Side-chain replacements in a two-helix minibinder for a Streptomyces helix-turn-helix domain-containing protein

The starting design is a minibinder of 64 residues, two helices joined by a loop, placed against a helix-turn-helix domain-containing protein from Streptomyces. Helix-turn-helix domains are best known for binding DNA. All structures and outcomes here, including every change in binding, are computed predictions and not measurements.

Target sequence: MRRLPKGEERASLAADFARLYEDEQLSIRAIQARTGYSYTGIRTLLIEARVTFREPARSETTLALADDCARLYRRDLSIRAVAAEVGYGYRYTRDLIVLGGAVLRDGDGRSRTAAVEASR

Starting binder sequence: SEEDFSEEELESIMPYAFDELIERLEAAGITVTLEFLEDKADELDEILEEIFEEFMERMAAAAQ

Both binder helices face the target. On helix 1, the binder's Glu9 hydrogen-bonds to the target's Ser59, Glu11 forms a salt bridge with Arg54, and Ser12 rests against Pro56. Further along, Met14 touches Arg29 and Tyr39, Tyr16 lies against Arg91, Tyr92 and Asp95 with a hydrogen bond to Asp95, and Phe18 covers Tyr39 and Thr40. Helix 2 is rich in acids that meet basic target residues: Glu38 pairs with Arg10, Asp39 with Arg3 and Glu49 with Arg29. Asp45 hydrogen-bonds to Gln32 and to the backbone of Tyr39. Toward the end of this helix, Phe55 and Arg58 contact Tyr88, and the backbone of Met59 hydrogen-bonds to the same residue. Each design below carries one replacement and is compared with the template, the best-predicted design up to that point.

As a variant of the template, Phe18 to Tyr is predicted to be a stronger binder of the target. Residue 18 is on helix 1, where the phenylalanine ring lies over the target's Tyr39 and Thr40. Tyrosine keeps both neighbors and adds contact with Arg43. A likely reason for the gain is that the added hydroxyl gives the ring a polar edge, which suits an arginine better than bare hydrocarbon does. Elsewhere, the binder's Ser12 gains a hydrogen bond to the backbone of Ala57, and Asp19 now touches Arg91. Tyr18 is carried forward into the template.

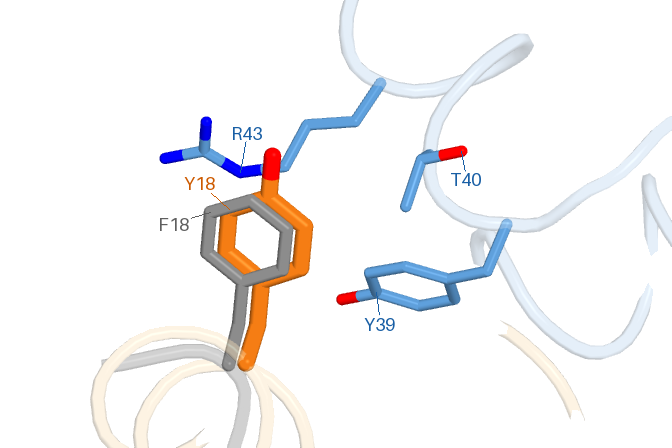
Close-up of Phe18 to Tyr, with the old side chain in gray, the new one in orange and the target's Tyr39, Thr40 and Arg43 in blue. Only one of the repeated predictions is pictured each time, with dashes for its possible hydrogen bonds; the description keeps to bonds found in a majority of the models.

Introduced into the template, Asp19 to Glu is predicted to produce no net change in binding to the target. Asp19, on helix 1, touches the target's Arg91. The longer glutamate leaves that residue and forms salt bridges with Arg112 and Arg120 instead. Both side chains are acids among arginines, so one favorable arrangement may simply be traded for another. The template keeps Asp19.

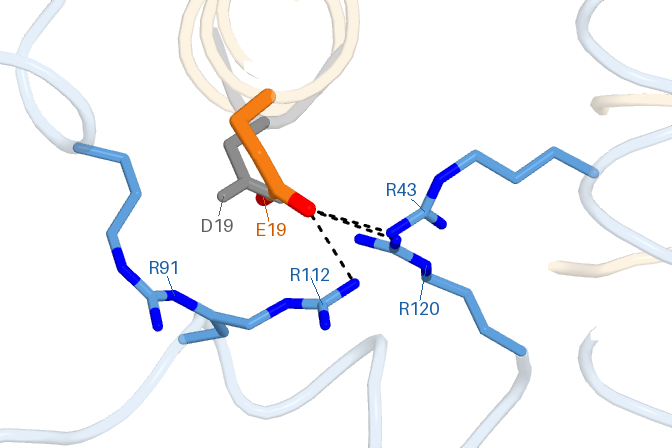
Close-up of Asp19 to Glu, with the target's Arg43, Arg91, Arg112 and Arg120.

The affinity conferred by Ile13 to Thr is predicted to equal that of the template. Ile13 sits on helix 1 and makes only slight contact with the target's Tyr92; threonine makes no lasting contact at all. With so little lost, a level result is unsurprising. The binder's Asp42, on helix 2, also gains a hydrogen bond to the backbone of Met1. Ile13 stays in the template.

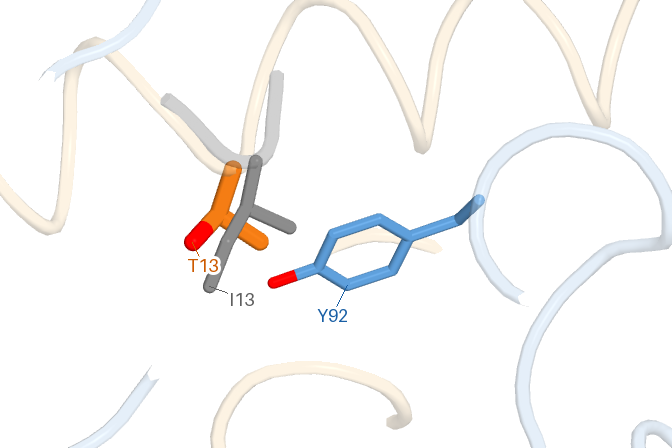
Close-up of Ile13 to Thr, with the target's Tyr92.

As for Glu20 to His, the binder is predicted to end up binding better. On helix 1, Glu20 only grazes the target's Gly89 and Tyr90, whereas histidine settles against Gly89. The broader ring probably offers more surface to this small residue than the glutamate did. There are changes nearby as well: the side chain of the binder's Glu23 now hydrogen-bonds to the backbone of Tyr90 and Arg91, and Met59 touches Tyr88. The contacts do not show how much of the gain comes from each. The template now holds His20 as well as Tyr18.

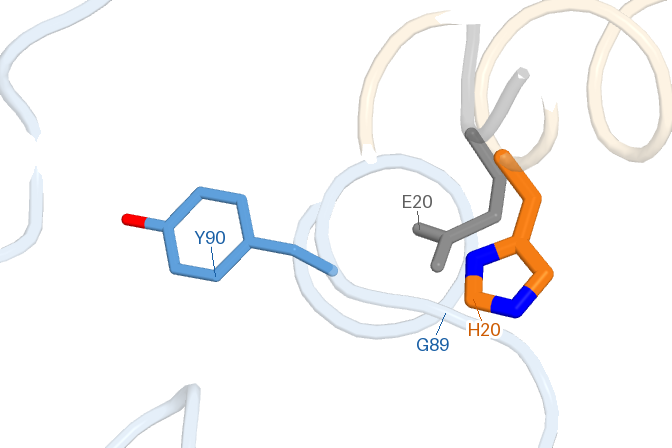
Close-up of Glu20 to His, with the target's Gly89 and Tyr90.

Consider Glu9 to Asp. Relative to the template, the predicted affinity of this binder for the target is lowered. Glu9, on helix 1, both touches and hydrogen-bonds to the target's Ser59. Aspartate carries the same charge on a shorter side chain; it keeps the bond to Ser59 and adds one to Thr62, but covers Ser59 less. The binder's Ser12 also loses its hydrogen bond to the backbone of Ala57. The shorter reach may therefore cost more in fit than the extra bond returns. Glu9 is retained.

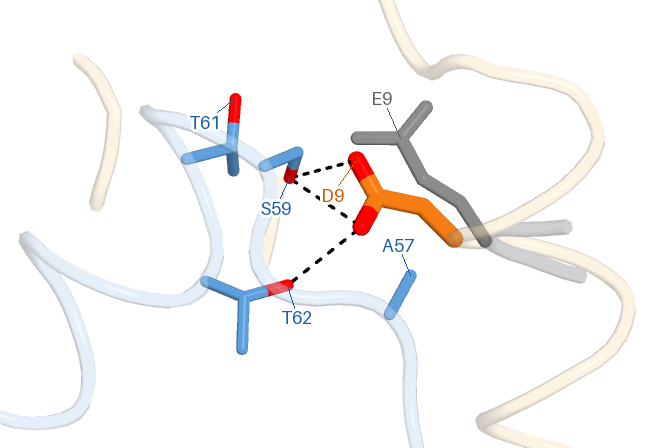
Close-up of Glu9 to Asp, with the target's Ala57, Ser59, Thr61 and Thr62.

Once Ser12 to Thr is made, the binder is expected to grip the target more tightly than the template does. Ser12, on helix 1, lies against the target's Pro56 and Ala57 and hydrogen-bonds to the backbone of Ala57. Threonine keeps that bond and the contact with Pro56. Its hydroxyl does the same work as serine's, and the extra methyl group may add a little nonpolar contact beside the proline. The binder's Glu9 gains a hydrogen bond to Thr61, while Glu49 loses its salt bridge with Arg29. Thr12 joins the template.

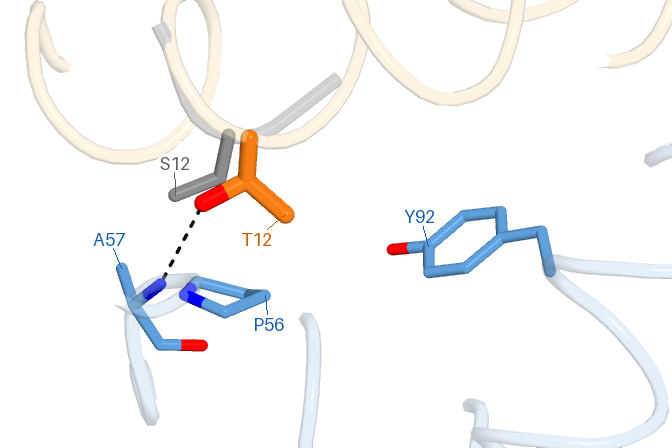
Close-up of Ser12 to Thr, with the target's Pro56, Ala57 and Tyr92.

As a variant of the template, Phe55 to Asp is predicted to be a weaker binder of the target. Phe55 is on helix 2, its ring against the target's Tyr88. Aspartate still touches Tyr88, but it is small and charged where the phenylalanine was broad and aromatic, which may account for some of the loss. The binder's Met59 also loses contact with Tyr88, although Ile13, His20 and Glu23 gain contacts with Tyr92, Tyr88 and Gly89 respectively. The template keeps Phe55.

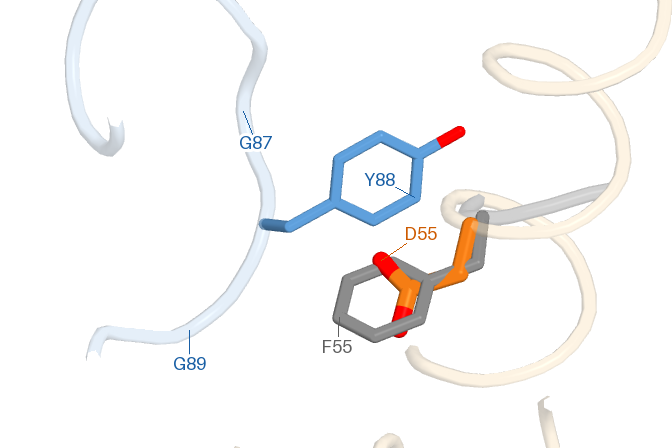
Close-up of Phe55 to Asp, with the target's Gly87, Tyr88 and Gly89.

Introduced into the template, Arg58 to Phe is predicted to produce a loss in binding to the target. Arg58, on helix 2, lies against the target's Gly87 and Tyr88, and phenylalanine touches the same two residues. The direct contacts thus do not explain the result. The losses lie elsewhere: the binder's Met59 comes away from Leu65 and Tyr88, and Glu2 gives up a salt bridge with Arg29, though Glu49 forms one with that same arginine. Arg58 remains in place.

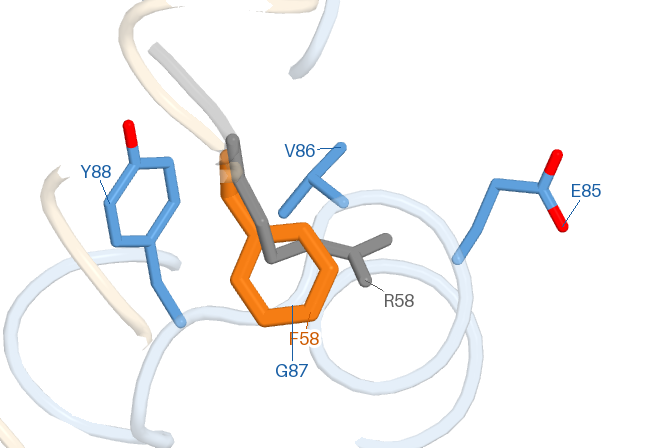
Close-up of Arg58 to Phe, with the target's Glu85, Val86, Gly87 and Tyr88.

The affinity conferred by Ala62 to His is predicted to trail that of the template. Ala62 is near the end of helix 2 and has only a light touch on the target's Leu65. Histidine makes fuller contact with that leucine, yet the binder loses two polar links on helix 1, the hydrogen bond from Glu9 to Thr61 and the salt bridge from Glu11 to Arg54. A polar ring against a nonpolar leucine is probably poor payment for them. Ala62 is kept.

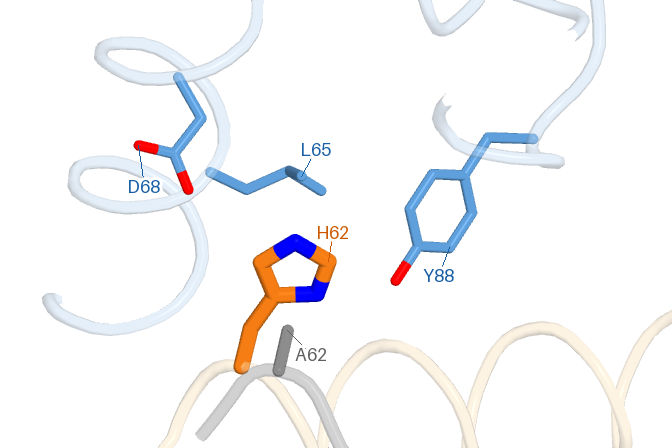
Close-up of Ala62 to His, with the target's Leu65, Asp68 and Tyr88.

As for Pro15 to Asn, the binder is predicted to end up binding better. Pro15, on helix 1, has only marginal contact with the target's Tyr39. Asparagine hydrogen-bonds to both Tyr39 and Arg43. Proline's side chain cannot form such bonds, so the new polar links are a plausible source of the gain. On helix 2, the binder's Arg58 also gains a hydrogen bond to the backbone of Gly87, and Leu34 now touches Thr44; against this, Glu9 loses its bond to Thr61. Asn15 enters the template, alongside Thr12, Tyr18 and His20.

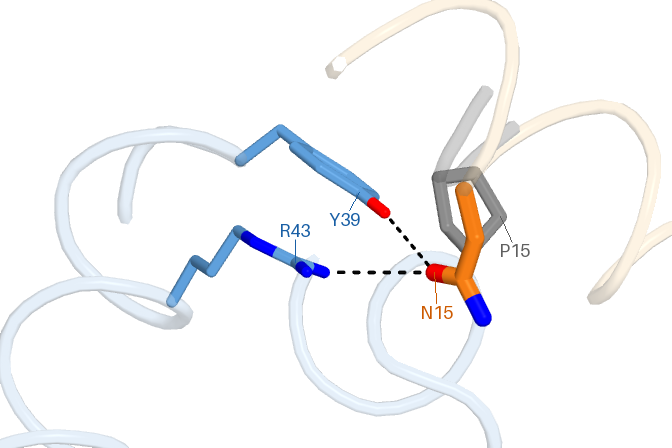
Close-up of Pro15 to Asn, with the target's Tyr39 and Arg43.

Consider Phe55 to Asp again, now with Asn15 present. Relative to the template, the predicted affinity of this binder for the target is neither raised nor lowered. As before, both side chains touch the target's Tyr88, and the binder's His20 and Glu23 gain contacts with Tyr88 and Gly89. This time Met59 loses nothing, which may be why the aspartate is better tolerated. The cost of this replacement evidently depends on the rest of the binder. Phe55 stays in the template.

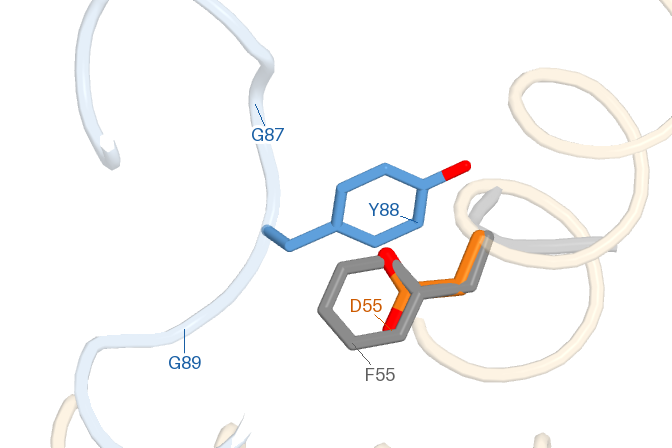
Close-up of Phe55 to Asp in the template containing Asn15, with the target's Gly87, Tyr88 and Gly89.

Once Phe55 to Arg is made, the binder is expected to grip the target more loosely than the template does. Arginine keeps contact with the target's Tyr88 and hydrogen-bonds to the backbone of Gly87. That bond previously belonged to the binder's Arg58, which now bonds to the backbone of Val86 and leaves Tyr88. Two positive side chains competing for one small area may explain the loss. Phe55 is retained.

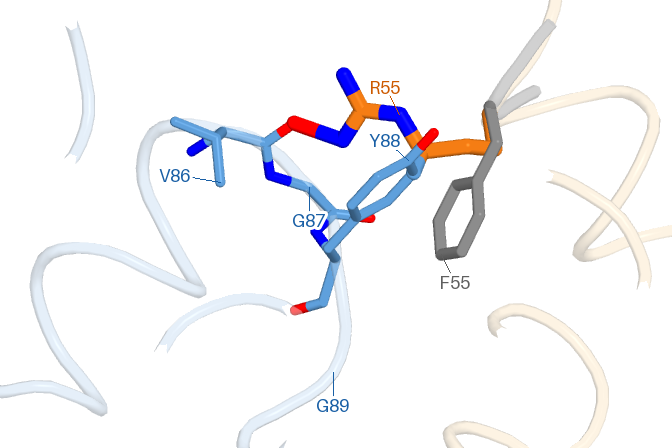
Close-up of Phe55 to Arg, with the target's Val86, Gly87, Tyr88 and Gly89.

As a variant of the template, Thr33 to Gln is predicted to be an equally effective binder of the target. Residue 33 is in the loop between the helices, and neither side chain makes a lasting contact with the target, which fits the level result. On helix 2, Met59 loses Tyr92 and Ala63 loses Thr61, without visible cost. Thr33 stays.

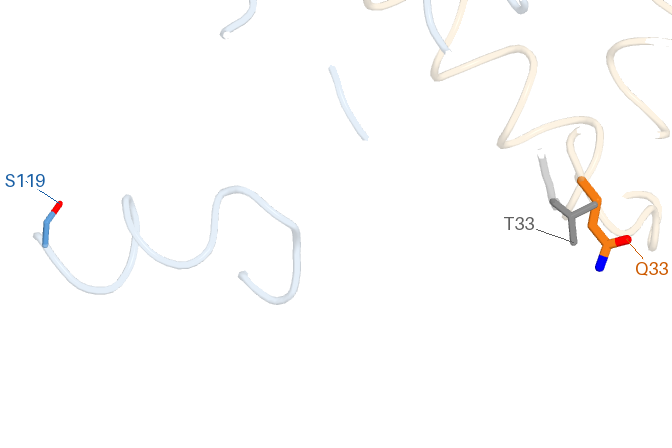
Close-up of Thr33 to Gln, with the target's Ser119.

Introduced into the template, Tyr16 to Ser is predicted to produce a loss in binding to the target. Tyr16, on helix 1, touches the target's Pro56, Arg91, Tyr92 and Asp95 and hydrogen-bonds to Asp95. Serine reaches only Tyr92. The loss of a large aromatic ring, together with its hydrogen bond, is the probable reason. Tyr16 is kept.

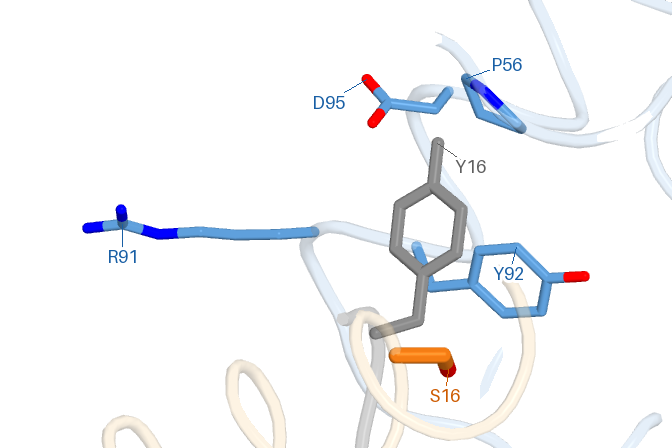
Close-up of Tyr16 to Ser, with the target's Pro56, Arg91, Tyr92 and Asp95.

The affinity conferred by Glu23 to Leu is predicted to trail that of the template by a wide margin. The side chain of Glu23, near the end of helix 1, hydrogen-bonds to the backbone of the target's Tyr90 and Arg91. Leucine cannot form such bonds, and the binder is modelled in a different position, with Leu23 beside Ser59, Glu60 and Thr61. Thr12 and Tyr16 both lose Pro56 in the move. Losing this polar anchor may be what frees the binder to shift. Glu23 remains.

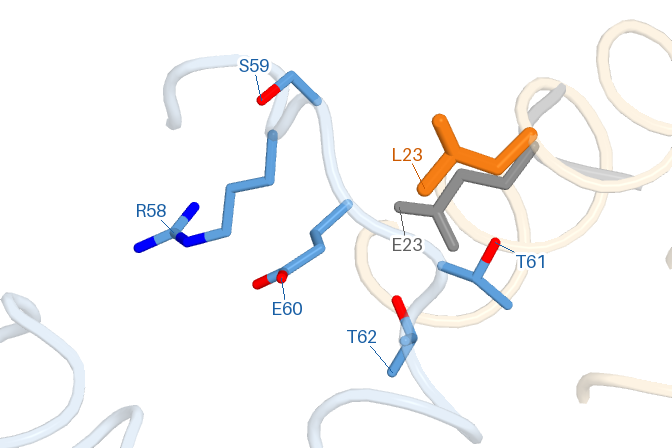
Close-up of Glu23 to Leu, with the old binder laid onto the new pose and the target's Arg58, Ser59, Glu60, Thr61 and Thr62.

As for Met14 to Phe, the binder is predicted to end up binding about as well as before. On helix 1, both side chains touch the target's Arg29 and Tyr39, so one bulky nonpolar group seems to stand in for the other. The binder's Asn15 loses its hydrogen bond to Arg43, and Arg58 loses its bond to the backbone of Gly87, yet the prediction stays level. Met14 is kept.

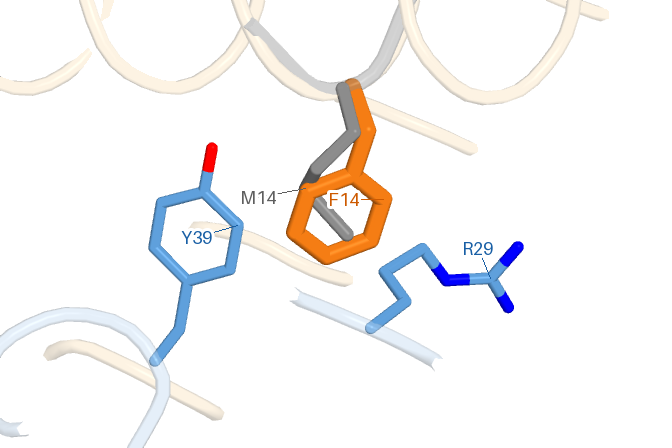
Close-up of Met14 to Phe, with the target's Arg29 and Tyr39.

Consider Leu37 to Gln. Relative to the template, the predicted affinity of this binder for the target is greatly lowered. Leu37, on helix 2, only brushes the target's Thr40 and Thr44, and glutamine does the same. Arg58 loses its hydrogen bond to Gly87 and Met59 loses Tyr92, but each of those losses also occurs in a design predicted to bind as well as its template. The contacts therefore do not explain so large a drop. Leu37 stays.

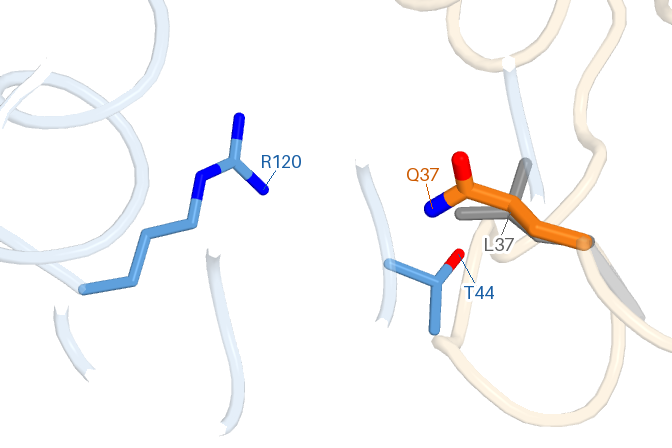
Close-up of Leu37 to Gln, with the target's Thr44 and Arg120.

The best design overall is therefore the template that carries Thr12, Asn15, Tyr18 and His20. It is predicted to bind far better than the starting design, and its modelled interface is confident.

Final binder sequence: SEEDFSEEELETIMNYAYDHLIERLEAAGITVTLEFLEDKADELDEILEEIFEEFMERMAAAAQ

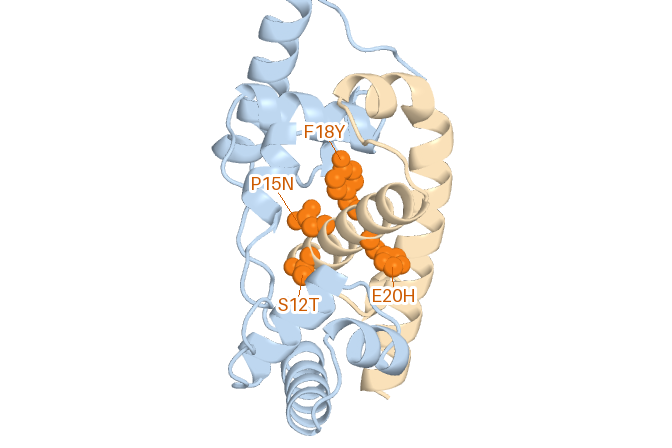
The whole final complex, with the target in pale blue, the binder in pale orange and the side chains that differ from the start as orange spheres.

The predictions favor a helix 1 that meets this target with polar and aromatic side chains chosen to match their neighbors. Position 18 favors tyrosine over phenylalanine beside the target's Tyr39, Thr40 and Arg43, and position 15 favors asparagine, which can hydrogen-bond there, over proline. Position 16 needs its tyrosine, which spans Pro56, Arg91, Tyr92 and Asp95; serine is too small. Position 12 favors threonine over serine, with a hydroxyl for the backbone of Ala57. Position 9 favors glutamate over the shorter aspartate near Ser59. Position 20 favors histidine over glutamate at Gly89, and position 23 calls for a glutamate that can bond to the backbone of Tyr90 and Arg91, with leucine strongly disfavored.

On helix 2, the predictions favor keeping Leu37, for reasons the contacts leave open, as well as Arg58 over phenylalanine and Ala62 over histidine. Position 55 is less settled: arginine is disfavored, while aspartate is costly in one template and neutral in another. Other positions are more forgiving. Residue 19 accepts either acid, residue 14 accepts methionine or phenylalanine, and residues 13 and 33 tolerate the changes tried. The acids at 11, 38 and 45 also make polar contacts in the final model, but no replacement tests them here. What to avoid, then, is trimming the large side chain at 16, putting a nonpolar one at 23, or adding a second arginine next to Arg58.